# Stepwise edits to a minibinder against a Bradyrhizobium DUF6894 protein

The target is a DUF6894 domain-containing protein from Bradyrhizobium.

Target sequence: MPRFYFDLRDGDKLAVDEEGLELPDIGAVQAEAAISLADMARDAVHSTPLVRNGHRMAIEVRDDAGPVMQVRFSFEVETRKH

Starting binder sequence: NNKNEVIEPRIKLIIEREGDKGKPHVVVPLTLTKKGEKISIRLTQDIKGKRTTKDLPSDVIVKSEDAFIDYSFDVFKEVARAIAKQ

This is the structural model for those sequences.
Amino acid sequence: MPRFYFDLRDGDKLAVDEEGLELPDIGAVQAEAAISLADMARDAVHSTPLVRNGHRMAIEVRDDAGPVMQVRFSFEVETRKH
Amino acid sequence: NNKNEVIEPRIKLIIEREGDKGKPHVVVPLTLTKKGEKISIRLTQDIKGKRTTKDLPSDVIVKSEDAFIDYSFDVFKEVARAIAKQ
């Protein structure tokens, strides 16, 4: 079963996944990346209110052959004058 | 009250897959916007190279930014699970 690595990008910081996870197909990889990102981004946004505006995170997925996919999150506040 | 700014928090969640010859293609851009206590949801799907965009109905009321954030990630997780079953 192929092994995939889920690196966490948070602004300029990259947390490298050295353990990885064996998953059967790209659909499972997509779900794992999206769910992991959602959980980590939710925690980050709640824990760090000062960085909410413009906050960006990603899971960068790779396998032994290189990049496979990424899931990206951004939080923005639109200000209007009316 | 004419000096008040209307603040519309927006969350964008994007799955971007590596395509042929290393070119990325966007699979699921999901955008959620808080407008007062209501939520606008826009979903884009790329199916066999054909991109479609639709607004999803929502009757959920969110009274705070934290509630909007929590709901938005719940929607994203449900969309991600649904796509993974395809």

Every structure and change in binding described here is predicted by computation, not measured.

## Step 1. I69S

With I69S, the binder is predicted to bind much more weakly than the starting design, which remains the incumbent. Ile69, in the binder's helix, rests against target Val45 and Phe75. The variant cannot be placed reliably on the target, so its contacts are unknown. A small, polar serine probably leaves this hydrophobic patch poorly covered.

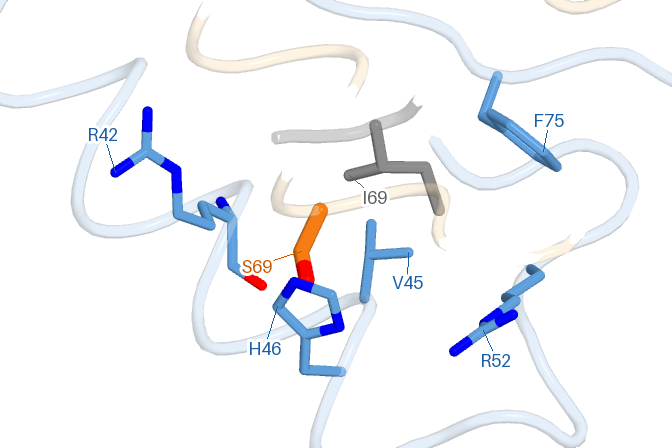
I69S overlaid on the earlier pose, with the old side chain in gray, the new one in orange, and target Val45, Phe75 and neighbors in blue. In every panel, a dashed line is a polar contact in that particular model; some don't hold up in repeat predictions, and the text doesn't count them.

## Step 2. D59N

D59N is predicted to bind more tightly and becomes the incumbent. This binder loop position makes no lasting target contact as either aspartate or asparagine. Elsewhere, the backbone of binder Ala80 gains a hydrogen bond to target Gln30. Removing the charge may shift how the helix sits, but any such link is indirect.

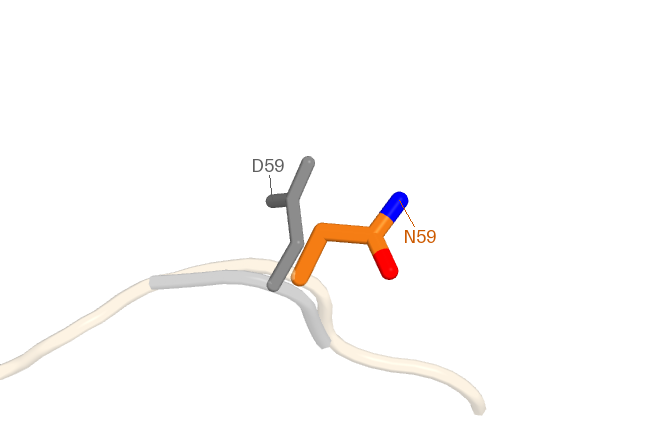
D59N, with no target residue close enough to show.

## Step 3. P9V

The P9V variant is predicted to bind more tightly, and the edit is kept. In the binder's first strand, Pro9 lies against target Phe75, whereas Val9 meets target Val77. Valine favors extended structure and supplies the backbone NH that proline lacks, so it plausibly suits a strand that pairs with the target's own.

Other contacts rearrange too. Binder Arg10 gains a salt bridge to target Glu76, binder Leu13 moves from target Phe73 to Ala34, and binder Glu65 gains a hydrogen bond to target Thr79. Binder Ile11 and Glu65 both lose contact with target Phe75.

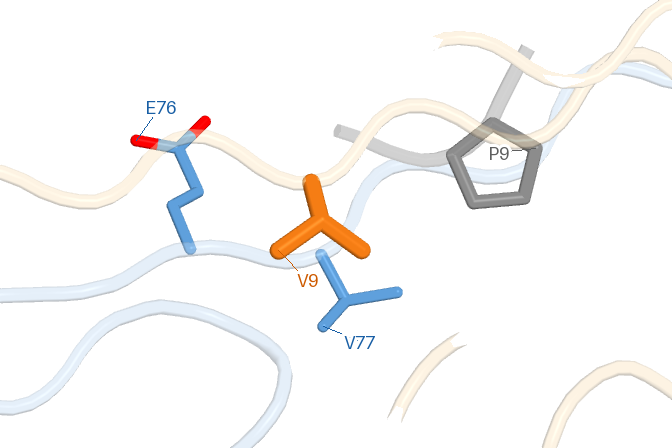
P9V beside target Glu76 and Val77, with the old binder overlaid on the new pose.

## Step 4. K12S

K12S leaves predicted binding about the same and is not kept. Lysine and serine at this binder strand position both make a backbone hydrogen bond with target Ser74, which suggests that the lysine side chain adds little. A new contact between binder Leu13 and target Val71 brings no evident benefit.

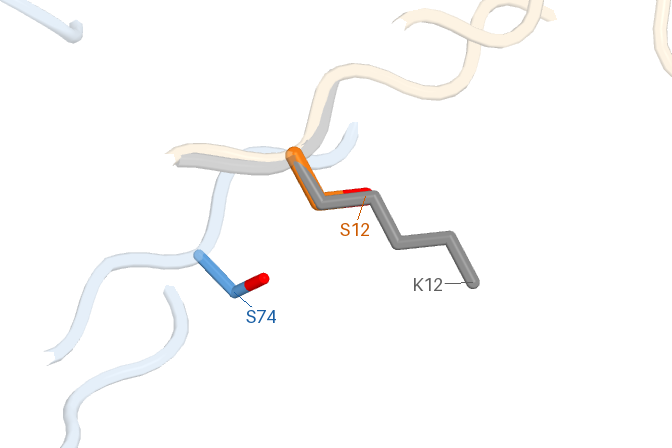
K12S opposite target Ser74.

## Step 5. R10Y+I83N

R10Y+I83N is predicted to bind about as tightly as the incumbent, which stays. In the binder's strand, Tyr10 retains the backbone hydrogen bond and packing with target Glu76, but trades arginine's salt bridges to target Glu76 and Glu78 for a hydrogen bond to Glu78. Binder helix position 83 only grazes target Gln30, before and after. The salt bridges appear replaceable, unless the two edits offset each other.

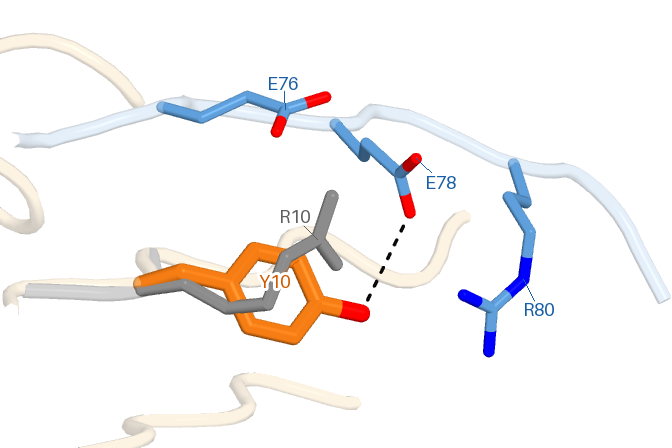
R10Y with target Glu76, Glu78 and Arg80.

## Step 6. E8I

Predicted binding is essentially unchanged by E8I, and the edit is dropped. Binder Glu8 pairs through its backbone with target Glu78, bringing like charges together. Ile8 preserves the pairing, removes that repulsion and rests against target Glu78 and Arg80. However, binder Arg10 now approaches the similarly charged target Arg80, and target Arg42 loses both its salt bridge to binder Asp74 and its unfavorable proximity to binder Lys77. These changes may cancel out.

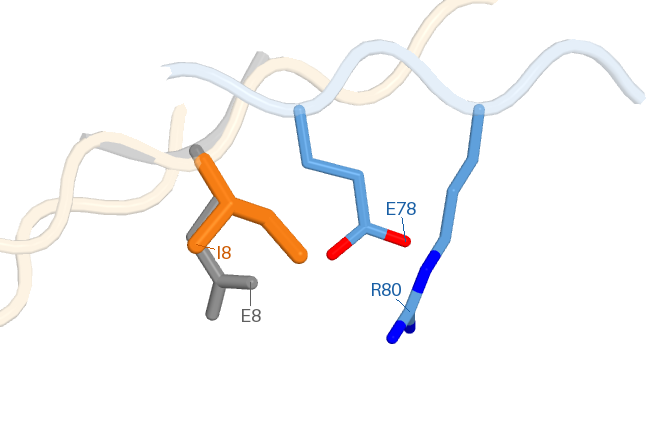
E8I alongside target Glu78 and Arg80.

## Step 7. E18R+D70E

With E18R+D70E, the design is predicted to bind much as before, so neither edit is retained. In the loop after the binder's first strand, Arg18 keeps the backbone pairing and packing with target Val68. It adds a salt bridge to target Asp63 and swaps packing against target Pro67 for a hydrogen bond to its backbone.

In the binder's helix, Asp70 has a salt bridge to target Arg42 and a hydrogen bond to target His46, while the longer Glu70 only brushes them. Packing also shifts elsewhere. A gain in the loop may balance a loss in the helix, but neither edit is tested alone.

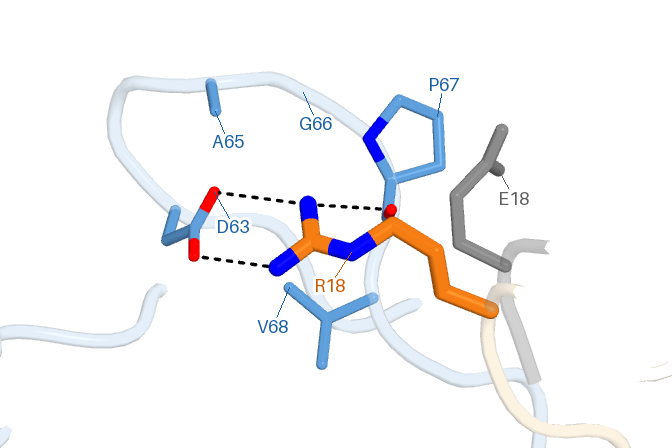
E18R near target Asp63, Pro67 and Val68.

## Step 8. F76Y

F76Y makes no appreciable difference to predicted binding, and the incumbent stands. Either ring at this binder helix position sits against target Ala34, Ala38 and Phe73, and tyrosine adds a hydrogen bond to the Ala34 backbone. That bond may only repay the cost of taking the hydroxyl out of water.

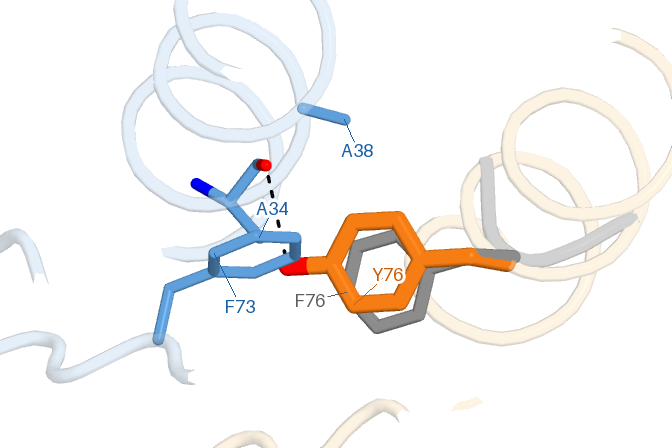
F76Y against target Ala34, Ala38 and Phe73.

## Step 9. I14D+F76D

I14D+F76D is predicted to bind far more weakly and is discarded. In the incumbent, binder Ile14 pairs with the backbone of target Arg72 and packs against it, while binder Phe76 covers target Ala34, Ala38 and Phe73. The variant yields no dependable model of the complex. Aspartate is a poor strand former and is costly to bury among nonpolar groups, so either edit could be responsible.

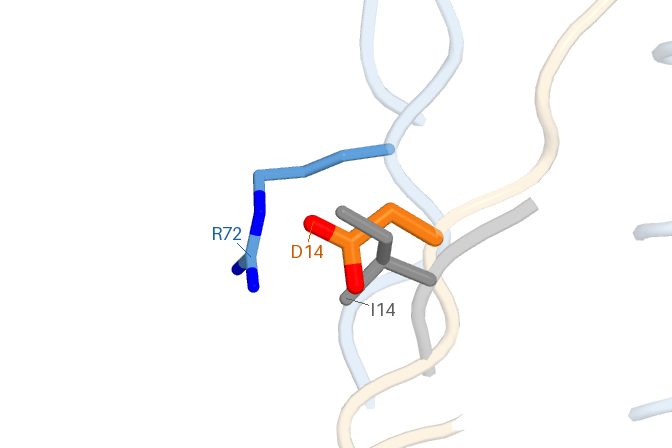
I14D next to target Arg72.

## Step 10. K3P+K12Y

Carrying K3P+K12Y, the binder is predicted to bind more tightly, and both edits enter the incumbent. Binder loop position 3 has no persistent target contact in either form, and Tyr12 makes the same backbone hydrogen bond with target Ser74 as lysine does. The contacts therefore do not explain the gain. Tyrosine may favor the strand, or proline may stiffen the amino terminus, but their effects cannot be separated.

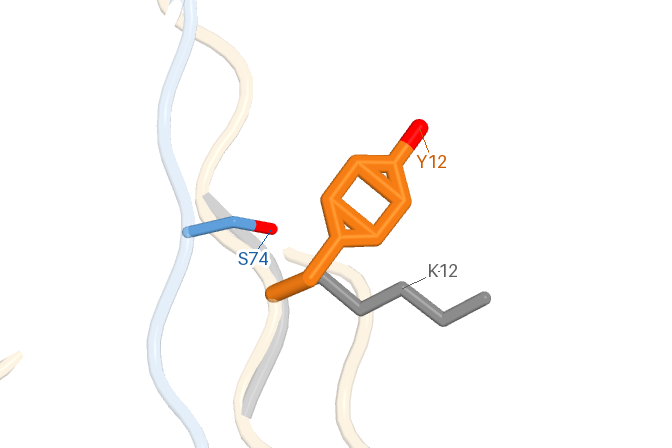
K12Y opposite target Ser74.

## Step 11. K21G

The K21G variant is predicted to bind about as well as the incumbent and is set aside. Neither residue at this binder loop position engages the target consistently, which fits the lack of effect from removing the side chain.

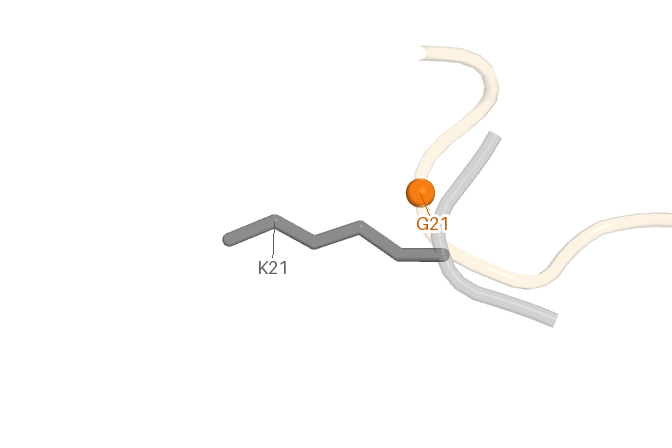
K21G, with no target residue in drawing range.

## Step 12. I61V

I61V is neutral for predicted binding and is not carried forward. The edit trims a methyl group from a binder loop residue that has no stable target contact before or after.

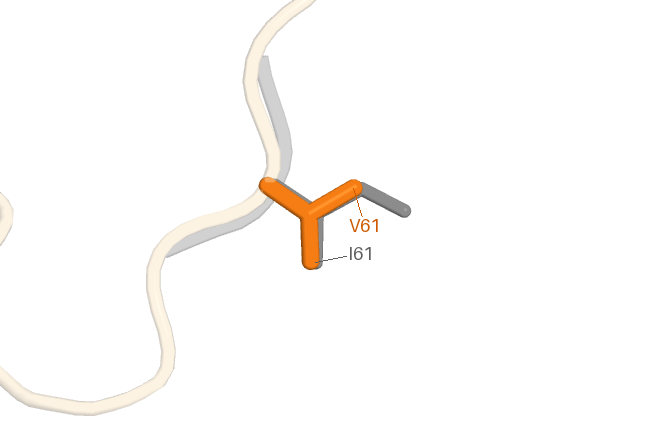
I61V, with no target residue near enough to appear.

## Step 13. P29D

After P29D, the design is predicted to bind more tightly and replaces the incumbent. Position 29, in the binder's second strand, has no sustained target contact as proline or aspartate. Elsewhere, binder Arg10 loses its salt bridges to target Glu76 and Glu78, which does not account for an improvement. An effect on the binder's own fold is possible.

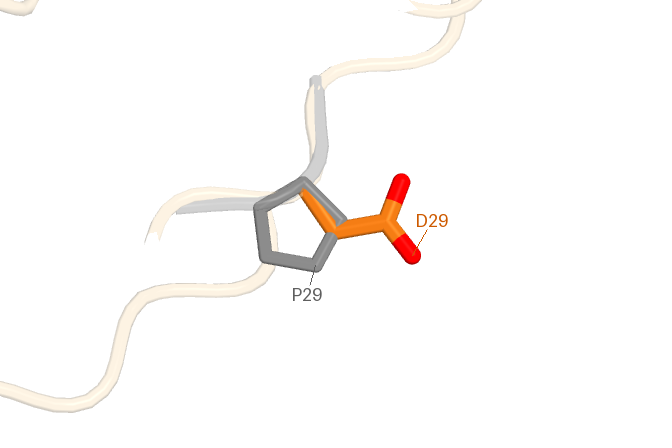
P29D, with no target residue close enough to draw.

## Step 14. L13R

L13R is predicted to bind much more weakly and is rejected. Leu13 reaches from the binder's first strand to target Ala34, whereas Arg13 finds no steady partner. The losses extend widely: binder Asn4 gives up its backbone hydrogen bond with target His82, and binder Glu18 and Phe73 lose their packing against target Val68 and Val45, respectively. A long, charged side chain probably cannot settle into this nonpolar site and disturbs the wider fit.

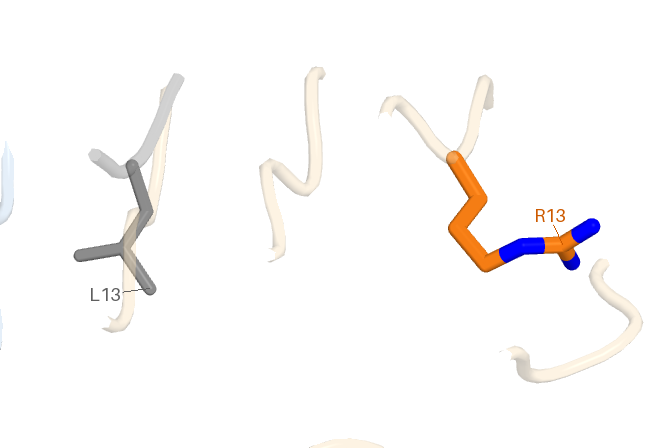
L13R, with the old binder overlaid on the new pose and no target residue near enough to show.

## Step 15. R10I

With R10I, predicted binding holds roughly level, and the incumbent is retained. Binder Arg10 by now has only its backbone hydrogen bond with target Glu76, which isoleucine preserves. Added packing between binder Asp70 and target Arg42 has no apparent effect. As in step 5, the backbone seems to matter more here than the side chain.

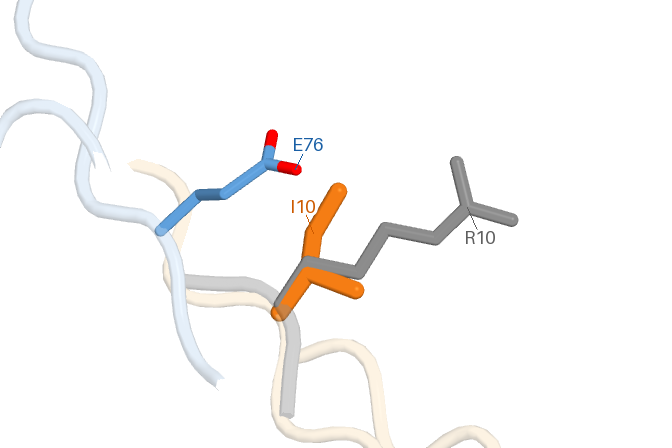
R10I beside target Glu76.

## Step 16. N4Y

N4Y is predicted to bind with about the same strength and is not adopted. Binder Tyr4 keeps the backbone hydrogen bond with target His82 and also packs against it. Both residues lie in loops at the ends of their chains, where mobility may limit the value of an extra contact.

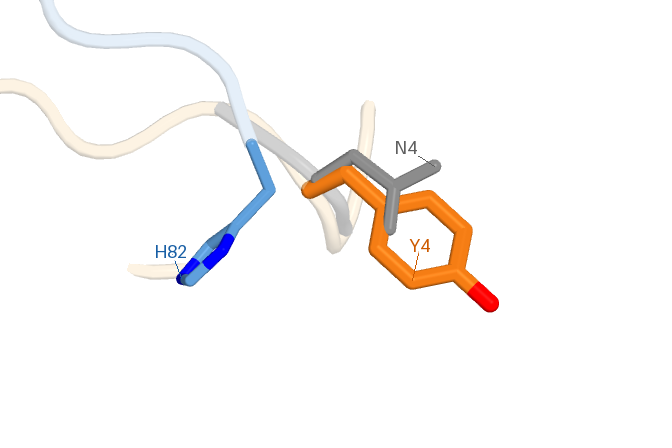
N4Y with target His82.

## Step 17. K77A+R81M

The K77A+R81M variant is predicted to bind more weakly, so the incumbent stays. In the binder's helix, Lys77 lies across target Ile35 and Ala38 and forms a salt bridge with target Asp39, despite the nearby positive charge of target Arg42. Ala77 loses all of these contacts, while binder Met81 still touches target Ile35 as arginine does. Losing the lysine is the likelier cause, though no variant isolates it.

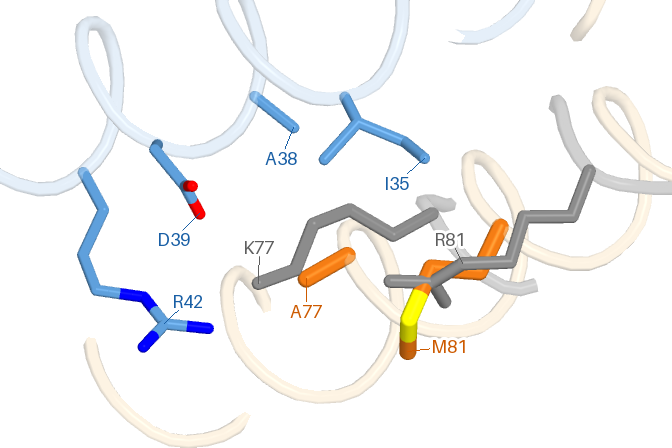
K77A+R81M facing target Ile35, Ala38, Asp39 and Arg42.

## Step 18. I11V+Y12Q

With I11V+Y12Q, the binder is predicted to bind far more weakly, and neither edit is kept. In the incumbent's first strand, Ile11 rests against target Phe73 and Tyr12 pairs with the backbone of target Ser74. The variant's placement is too uncertain to assign contacts. Valine may underfill the space beside the target ring, and glutamine may support the strand less well than tyrosine. The tolerance of serine at position 12 in step 4 casts some suspicion on I11V, but that result comes from an earlier incumbent.

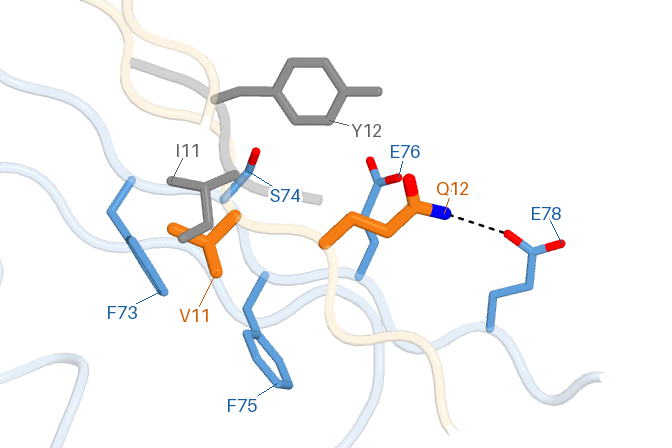
I11V+Y12Q near target Phe73, Ser74 and Phe75.

## The final design and what the target favors

The best design is the incumbent from step 13, which carries K3P+P9V+K12Y+P29D+D59N and is predicted to bind much more tightly than the start, with a confidently modelled interface.

Final binder sequence: NNPNEVIEVRIYLIIEREGDKGKPHVVVDLTLTKKGEKISIRLTQDIKGKRTTKDLPSNVIVKSEDAFIDYSFDVFKEVARAIAKQ

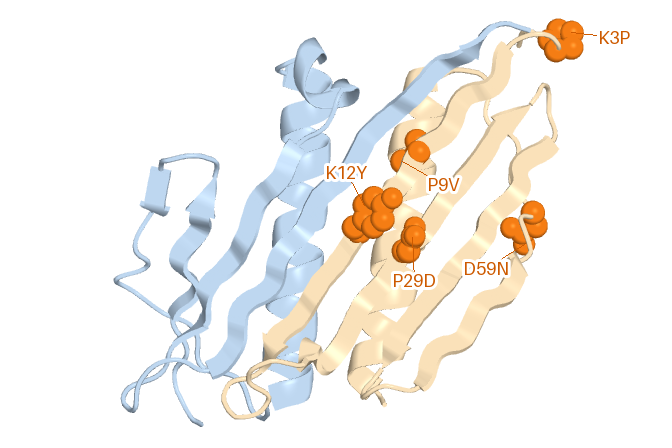
The final complex, with the target in pale blue, the binder in pale orange and side chains that differ from the start as orange spheres.

The predictions favor a binder strand that pairs, backbone to backbone, along target Val68 to His82, with a helix alongside it covering the target's helix. The strand presents hydrophobic side chains: binder Val9, Ile11, Leu13 and Ile15 meet target Val77, Phe73, Ala34 and Val71, respectively. Binder positions 8 and 10 appear to work mainly through the backbone and accept charged or uncharged side chains.

On the binder's helix, the models favor a bulky nonpolar residue at 69 against target Val45 and Val77, and aromatic rings at 73 and 76 over the surface around target Ala38 and Phe73. At the polar rim, they favor keeping binder Lys77 by target Asp39, and they place acidic binder residues by target Arg42 and Arg52.

The changes to avoid, according to these predictions, are those that put charge into the hydrophobic contacts or shrink the side chains forming them. Extra peripheral contacts alone bring little predicted benefit, whereas edits that do not touch the target, such as D59N and P29D, can tighten predicted binding.